Interviewer: The target is the death domain of NF-κB p105 (NFKB1): QGDMKQLAEDVKLQLYKLLEIPDPDKNWATLAQKLGLGILNNAFRLSPAPSKTLMDNYEVSGGTVRELVEALRQMGYTEAIEVIQAAS

The starting nanobody, numbered sequentially rather than by an antibody scheme, is: AVQLQASGGGFVQPGGSLRLSCAASGFTFSSYIMAWFRQAPGKEREFVSSISGEGDQTSYADSVKGRFTISRDNSKNTVYLQMNSLRAEDTATYYCAARPQWSWKGYYDYWGQGTQVTVSS

Predicted complex (target, then binder):
Amino acid sequence: QGDMKQLAEDVKLQLYKLLEIPDPDKNWATLAQKLGLGILNNAFRLSPAPSKTLMDNYEVSGGTVRELVEALRQMGYTEAIEVIQAAS
Amino acid sequence: AVQLQASGGGFVQPGGSLRLSCAASGFTFSSYIMAWFRQAPGKEREFVSSISGEGDQTSYADSVKGRFTISRDNSKNTVYLQMNSLRAEDTATYYCAARPQWSWKGYYDYWGQGTQVTVSS
């Protein structure tokens, strides 16, 4: 089952902050592209909480933690991966 | 110095209309997403609407969709909120806010002082 529900809320909050830094490679817009949601990036940008909106869309679409970690690995985002893995 | 000056609030009966304005200075207006937030006494501040720097894309909270319209005039450095079909629950202080268009931030850099909207019989 879409195992994004297994992530604790505090883990999700940490991940949102990590994706909202001024880094051209390690940001929510790049993650959305890796997850196949890049076409929605303009909508995410206009939302009050871009990272949360991205992650909610991913979860509703049946996205998995496994695929999320793989996308973060492709971005080279070791810190974000560690936040997820430390919680499991 | 950056300034966001919100105006246009007032008292209105349920079903009525108001148009809020927010005049901006001190930054390149067309490079910023503009947004409206509101806060009622004892409640958390909530998102109302936002508009892209060029004005070609908008977003609305579900509670206001179909009743409120955000717009901007970049020649006047002003963002607007047209509020129709007002309800008692729309009573709040309305704040305009600005965030750079190409930022990944989850927060807004600049905030106005707000303008009060009161919807009452």

Designer: Every structure and effect described here is predicted, and none comes from a measurement.

Interviewer: The first design makes W104I in the binder's CDR3. What happens?

Designer: Trp104 lies against the target's Glu20, Pro22, Asp23, Pro24, Asn27 and Trp28, hydrogen-bonding to Asn27 and, through its backbone, to Trp28. With isoleucine, the design is far less likely to bind, by the model. No reliable complex emerges, so I can only infer that a short, branched side chain cannot replace the broad ring.

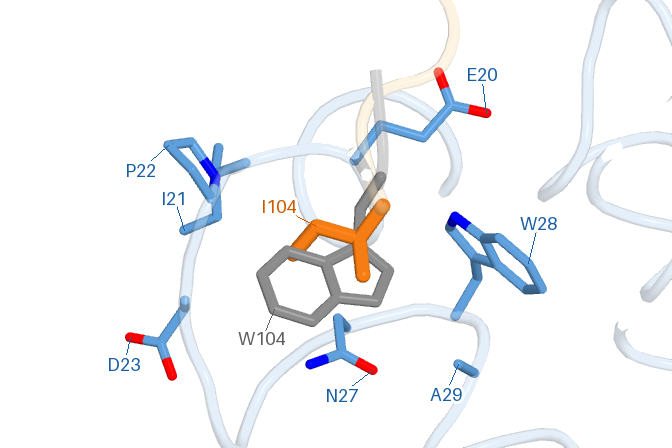
W104I near target Glu20, Asn27 and Trp28, with the old side chain gray, the new one orange and target residues blue. Each close-up shows one of several predicted models, with close polar atoms joined by dashes; the text goes by what most predictions agree on, which may be fewer bonds.

Interviewer: And W104S?

Designer: The starting sequence is still the parent, the best design so far, so this replaces the same ring lying across the target from Glu20 to Trp28. The substitution is predicted to be very harmful, again with no dependable binding geometry. Serine can hydrogen-bond, but probably offers too little surface.

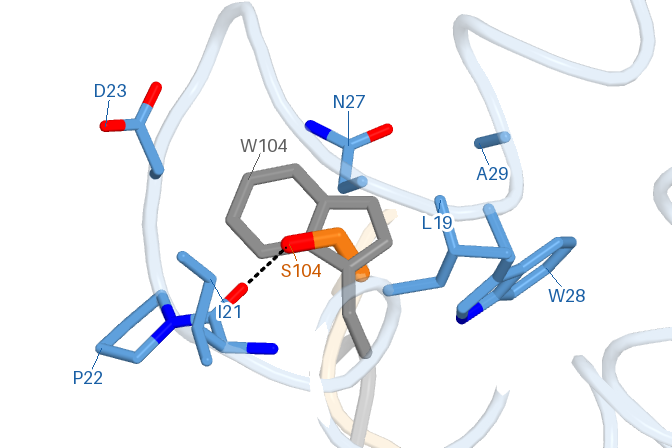
W104S with target Pro22, Asn27 and Trp28.

Interviewer: What about W104F?

Designer: It also replaces the tryptophan that bonds to target Asn27. This design is expected to be a stronger binder and becomes the parent. Phe104 gives up that bond and the packing on target Pro22, Asp23 and Pro24, but keeps Glu20, Asn27 and Trp28, including the backbone bond, and adds Ala29. A smaller aromatic ring may sit better against the start of that helix.

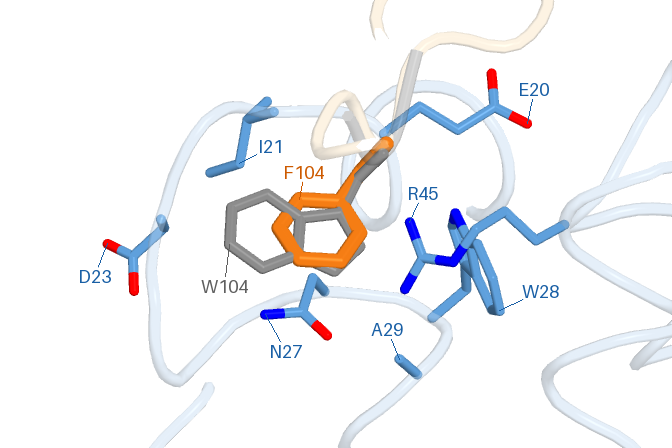
W104F with target Glu20, Asn27, Trp28 and Ala29.

Interviewer: How does R99M, also in CDR3, fare?

Designer: Arg99 donates hydrogen bonds to the target backbone at Arg45 and Ser47. Methionine is expected to give a much weaker binder, so the parent stays. Met99 only grazes Arg45. Binder Phe37 loses target Pro48, and binder Lys105 takes over from Phe104 against target Glu20. Methionine has length but no charge, which probably matters beside backbone oxygens.

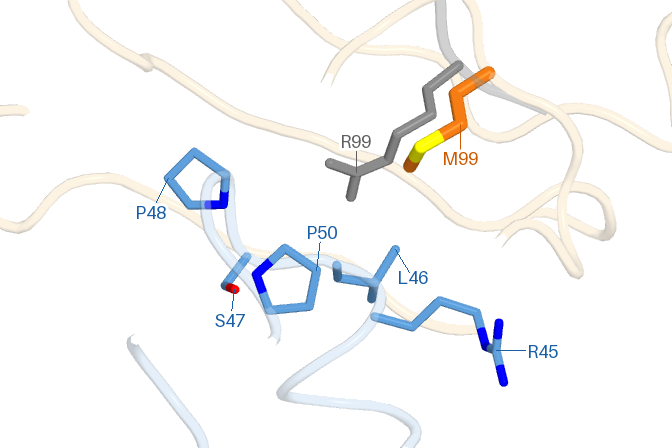
R99M with target Arg45, Ser47 and Pro48.

Interviewer: What does Q57N do in CDR2?

Designer: Gln57 rests against target Asn42. Shortening it is predicted to be harmless but no improvement, and the parent is unchanged. Asn57 only brushes target Asn42 and Leu46, suggesting that the closer contact contributes little.

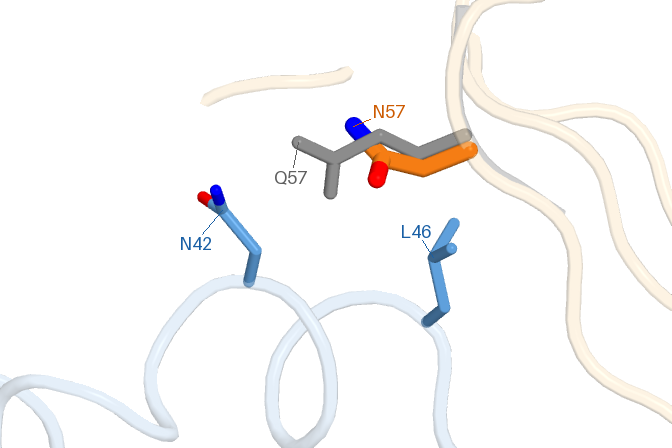
Q57N with target Asn42 and Leu46.

Interviewer: And R99A, back in CDR3?

Designer: This removes the side chain that bonds to the backbone of target Arg45 and Ser47. By the model, binding is far less likely, and arginine stays. There is no trustworthy complex to inspect, but alanine presumably lacks both the reach and the charge.

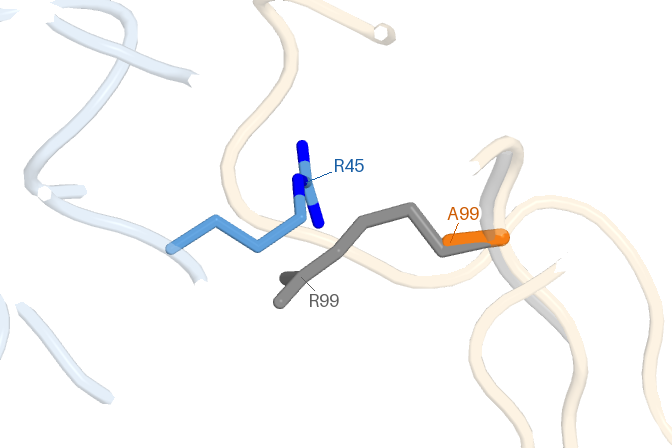
R99A with target Arg45, the old binder laid onto the new pose.

Interviewer: What about R99K?

Designer: The same arginine bonds to the target backbone are at stake. Lysine is predicted to be helpful and is carried forward. Yet Lys99 makes only glancing contact with target Arg45 and Ser47, and binder Phe37 loses target Pro48, so the contacts do not explain the gain. Considering methionine and alanine too, I infer that a long, positive side chain suits the backbone oxygens where this target helix ends.

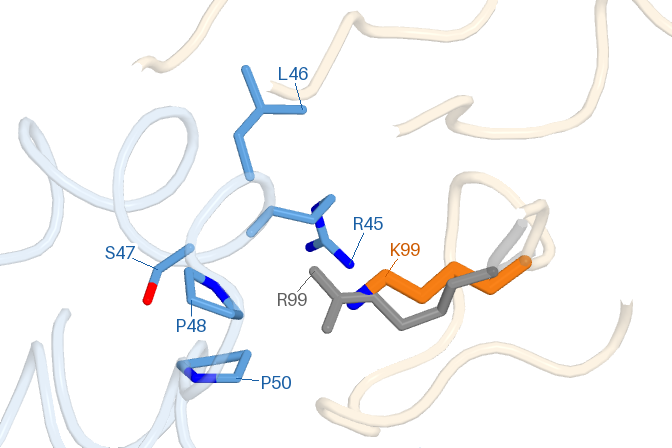
R99K with target Arg45, Ser47 and Pro48.

Interviewer: The next design pairs S103T with G106A in CDR3. What follows?

Designer: The backbone of Ser103 hydrogen-bonds to target Arg45, while Gly106 skims target Glu20, Pro48 and Pro50. A slightly stronger binder is expected, and both substitutions join the parent. Thr103 and Ala106 make the same contacts as before. They may stiffen the loop, but neither can be credited separately.

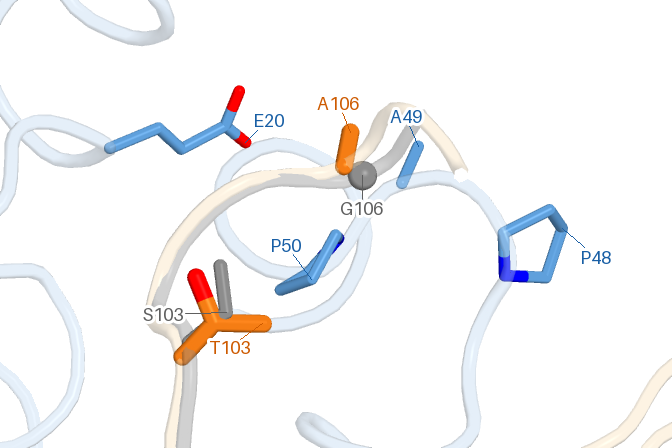
G106A and S103T with target Glu20, Pro48 and Pro50.

Interviewer: How about S52M in CDR2 with K105E in CDR3?

Designer: Ser52 lightly touches target Leu46, as Lys105 does target Glu20 and Pro50. The design is about as likely to bind as the parent, by the model, and is not kept. Met52 now presses on target Arg45 and Leu46, and Glu105 on target Pro22. Binder Phe104 trades target Glu20 for Ile21, while binder Thr103 loses its backbone bond to Arg45. The gains and losses may cancel.

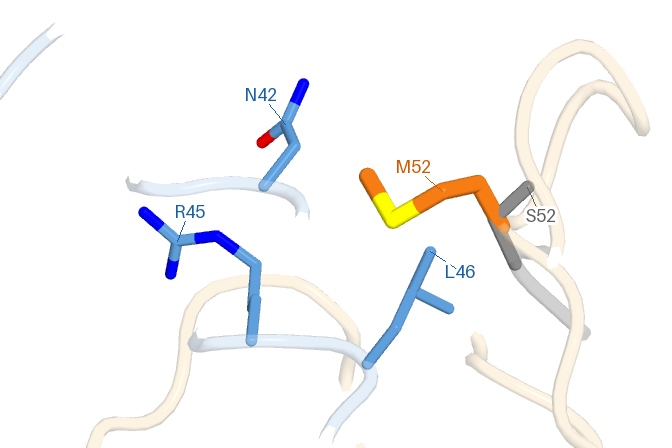
S52M with target Asn42, Arg45 and Leu46.

Interviewer: What happens with F104T and K105Y together?

Designer: Phe104 sits against target Glu20, Asn27, Trp28 and Ala29, with its neighbor Lys105 just reaching Glu20 and Pro50. The pair is predicted to be very harmful and is dropped. Thr104 retains only the packing on Asn27 and the backbone bond to Trp28, while Tyr105 grazes target Glu20, Pro22 and Trp28. Binder Lys99 gains a bond to the backbone of target Arg45, and binder Ala106 settles against Pro50. Losing the ring at 104 is the likely cost, though tyrosine may share the blame.

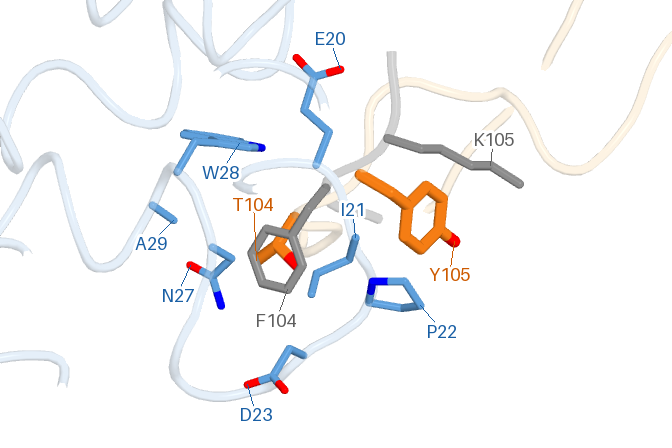
F104T and K105Y with target Glu20, Pro22, Asn27 and Trp28.

Interviewer: And I33F, in CDR1?

Designer: Ile33 nestles against target Arg45 and Leu46. Phenylalanine here is expected to make a far weaker binder, so isoleucine stays. The model finds no convincing arrangement of the two proteins. Perhaps the ring is too bulky for this spot.

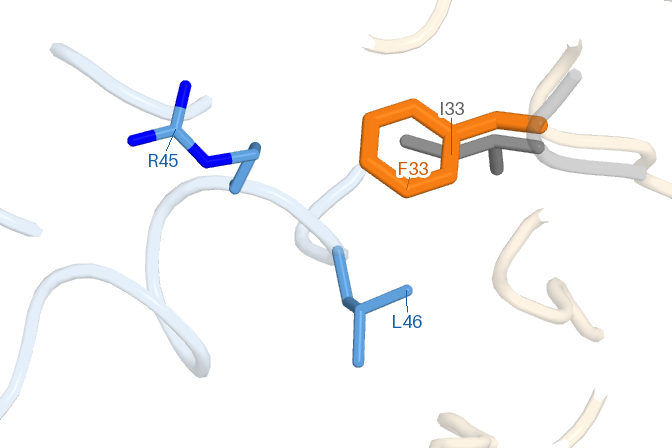
I33F with target Arg45 and Leu46.

Interviewer: What does F104Q do?

Designer: It replaces the ring covering target Glu20, Asn27, Trp28 and Ala29. By the model, this design is much less likely to bind, and the parent stands. Gln104 keeps all those contacts except Glu20. Binder Ala106 now lies against target Glu20 and Pro50, and binder Lys99 bonds to the backbone of target Arg45. Contacts alone do not explain such a drop, but every variant at 104 fits a preference for a flat aromatic surface.

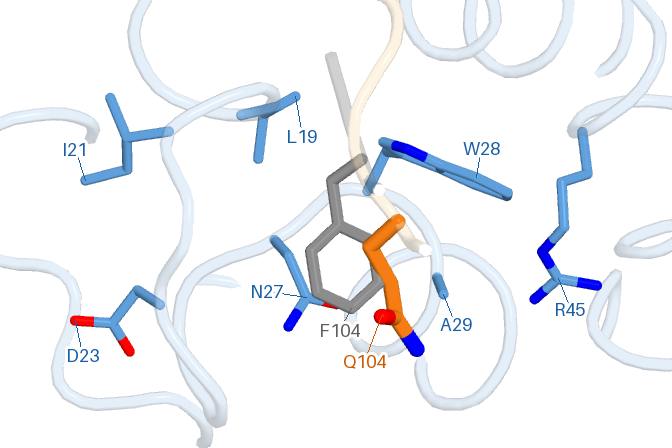
F104Q with target Asn27, Trp28 and Ala29.

Interviewer: What about Q57N combined with K105Q?

Designer: In the parent, Gln57 leans on target Asn42, and Lys105 skims target Glu20 and Pro50. Together the substitutions are predicted to be helpful, and both are kept. Asn57 brushes target Asn42 and Leu46, and Gln105 has the same faint contacts as lysine, so nothing there explains the gain. Q57N alone was neutral in an earlier parent, which hints at K105Q or the combination without settling it.

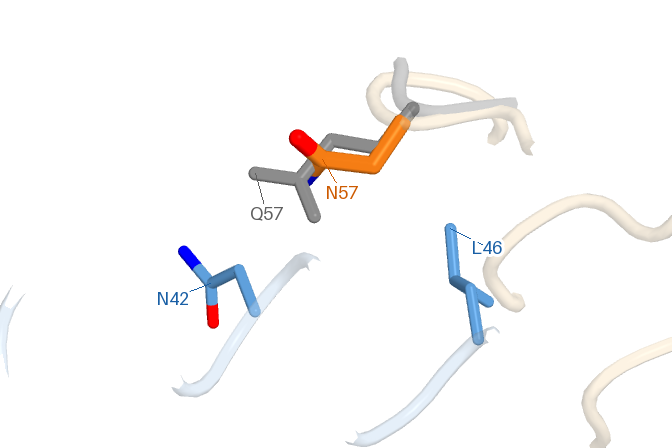
Q57N beside target Asn42 and Leu46.

Interviewer: And T103M, in CDR3?

Designer: Thr103 bonds through its backbone to target Arg45. Methionine is expected to give a slightly weaker binder, so threonine remains. Met103 keeps the bond, and binder Gln101 gains a backbone bond to Arg45, leaving the small loss unexplained by contacts. A compact side chain may suit the loop better.

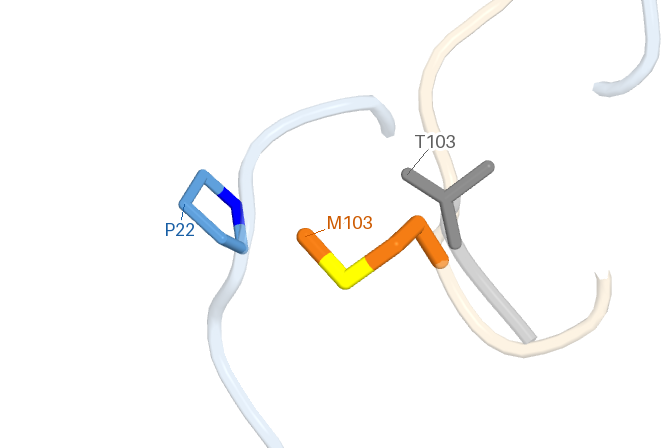
T103M with target Pro22.

Interviewer: Which design ranks best overall?

Designer: The one carrying Q57N, R99K, S103T, W104F, K105Q and G106A. By the model, it is far more likely to bind than the start, and its interface is predicted with confidence.

Its sequence is: AVQLQASGGGFVQPGGSLRLSCAASGFTFSSYIMAWFRQAPGKEREFVSSISGEGDNTSYADSVKGRFTISRDNSKNTVYLQMNSLRAEDTATYYCAAKPQWTFQAYYDYWGQGTQVTVSS

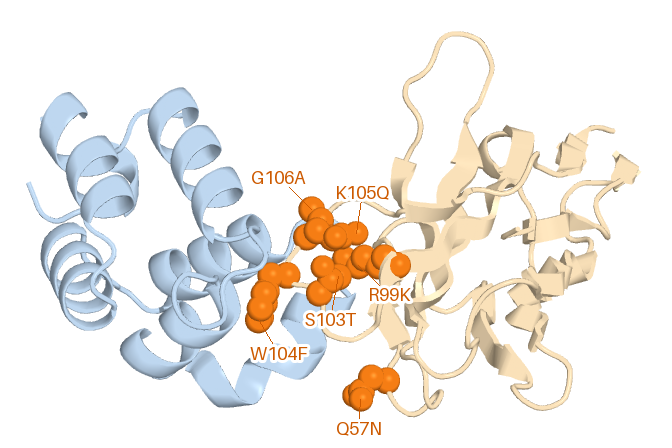
The whole final complex, with the target pale blue, the binder pale orange and side chains that differ from the start as orange spheres.

Interviewer: What does this target want from a binder?

Designer: The predictions favor an aromatic ring at binder position 104, preferably phenylalanine, against target Glu20, Asn27, Trp28 and Ala29. They also favor a long, positive side chain at 99, lysine over arginine, near target Arg45 and Ser47.

Around that second patch, binder Ile33, Phe47, Ser59 and Trp102 cover target Arg45, Leu46 and Pro48. Binder Ser50 bonds to the backbone of Leu46, and the backbone of binder Thr103 to Arg45. Threonine at 103 with alanine at 106 is slightly favored, and asparagine at 57 with glutamine at 105 more clearly so, each as a pair.

The predictions argue against nonaromatic residues at 104, methionine or alanine at 99, and a bulky ring at 33.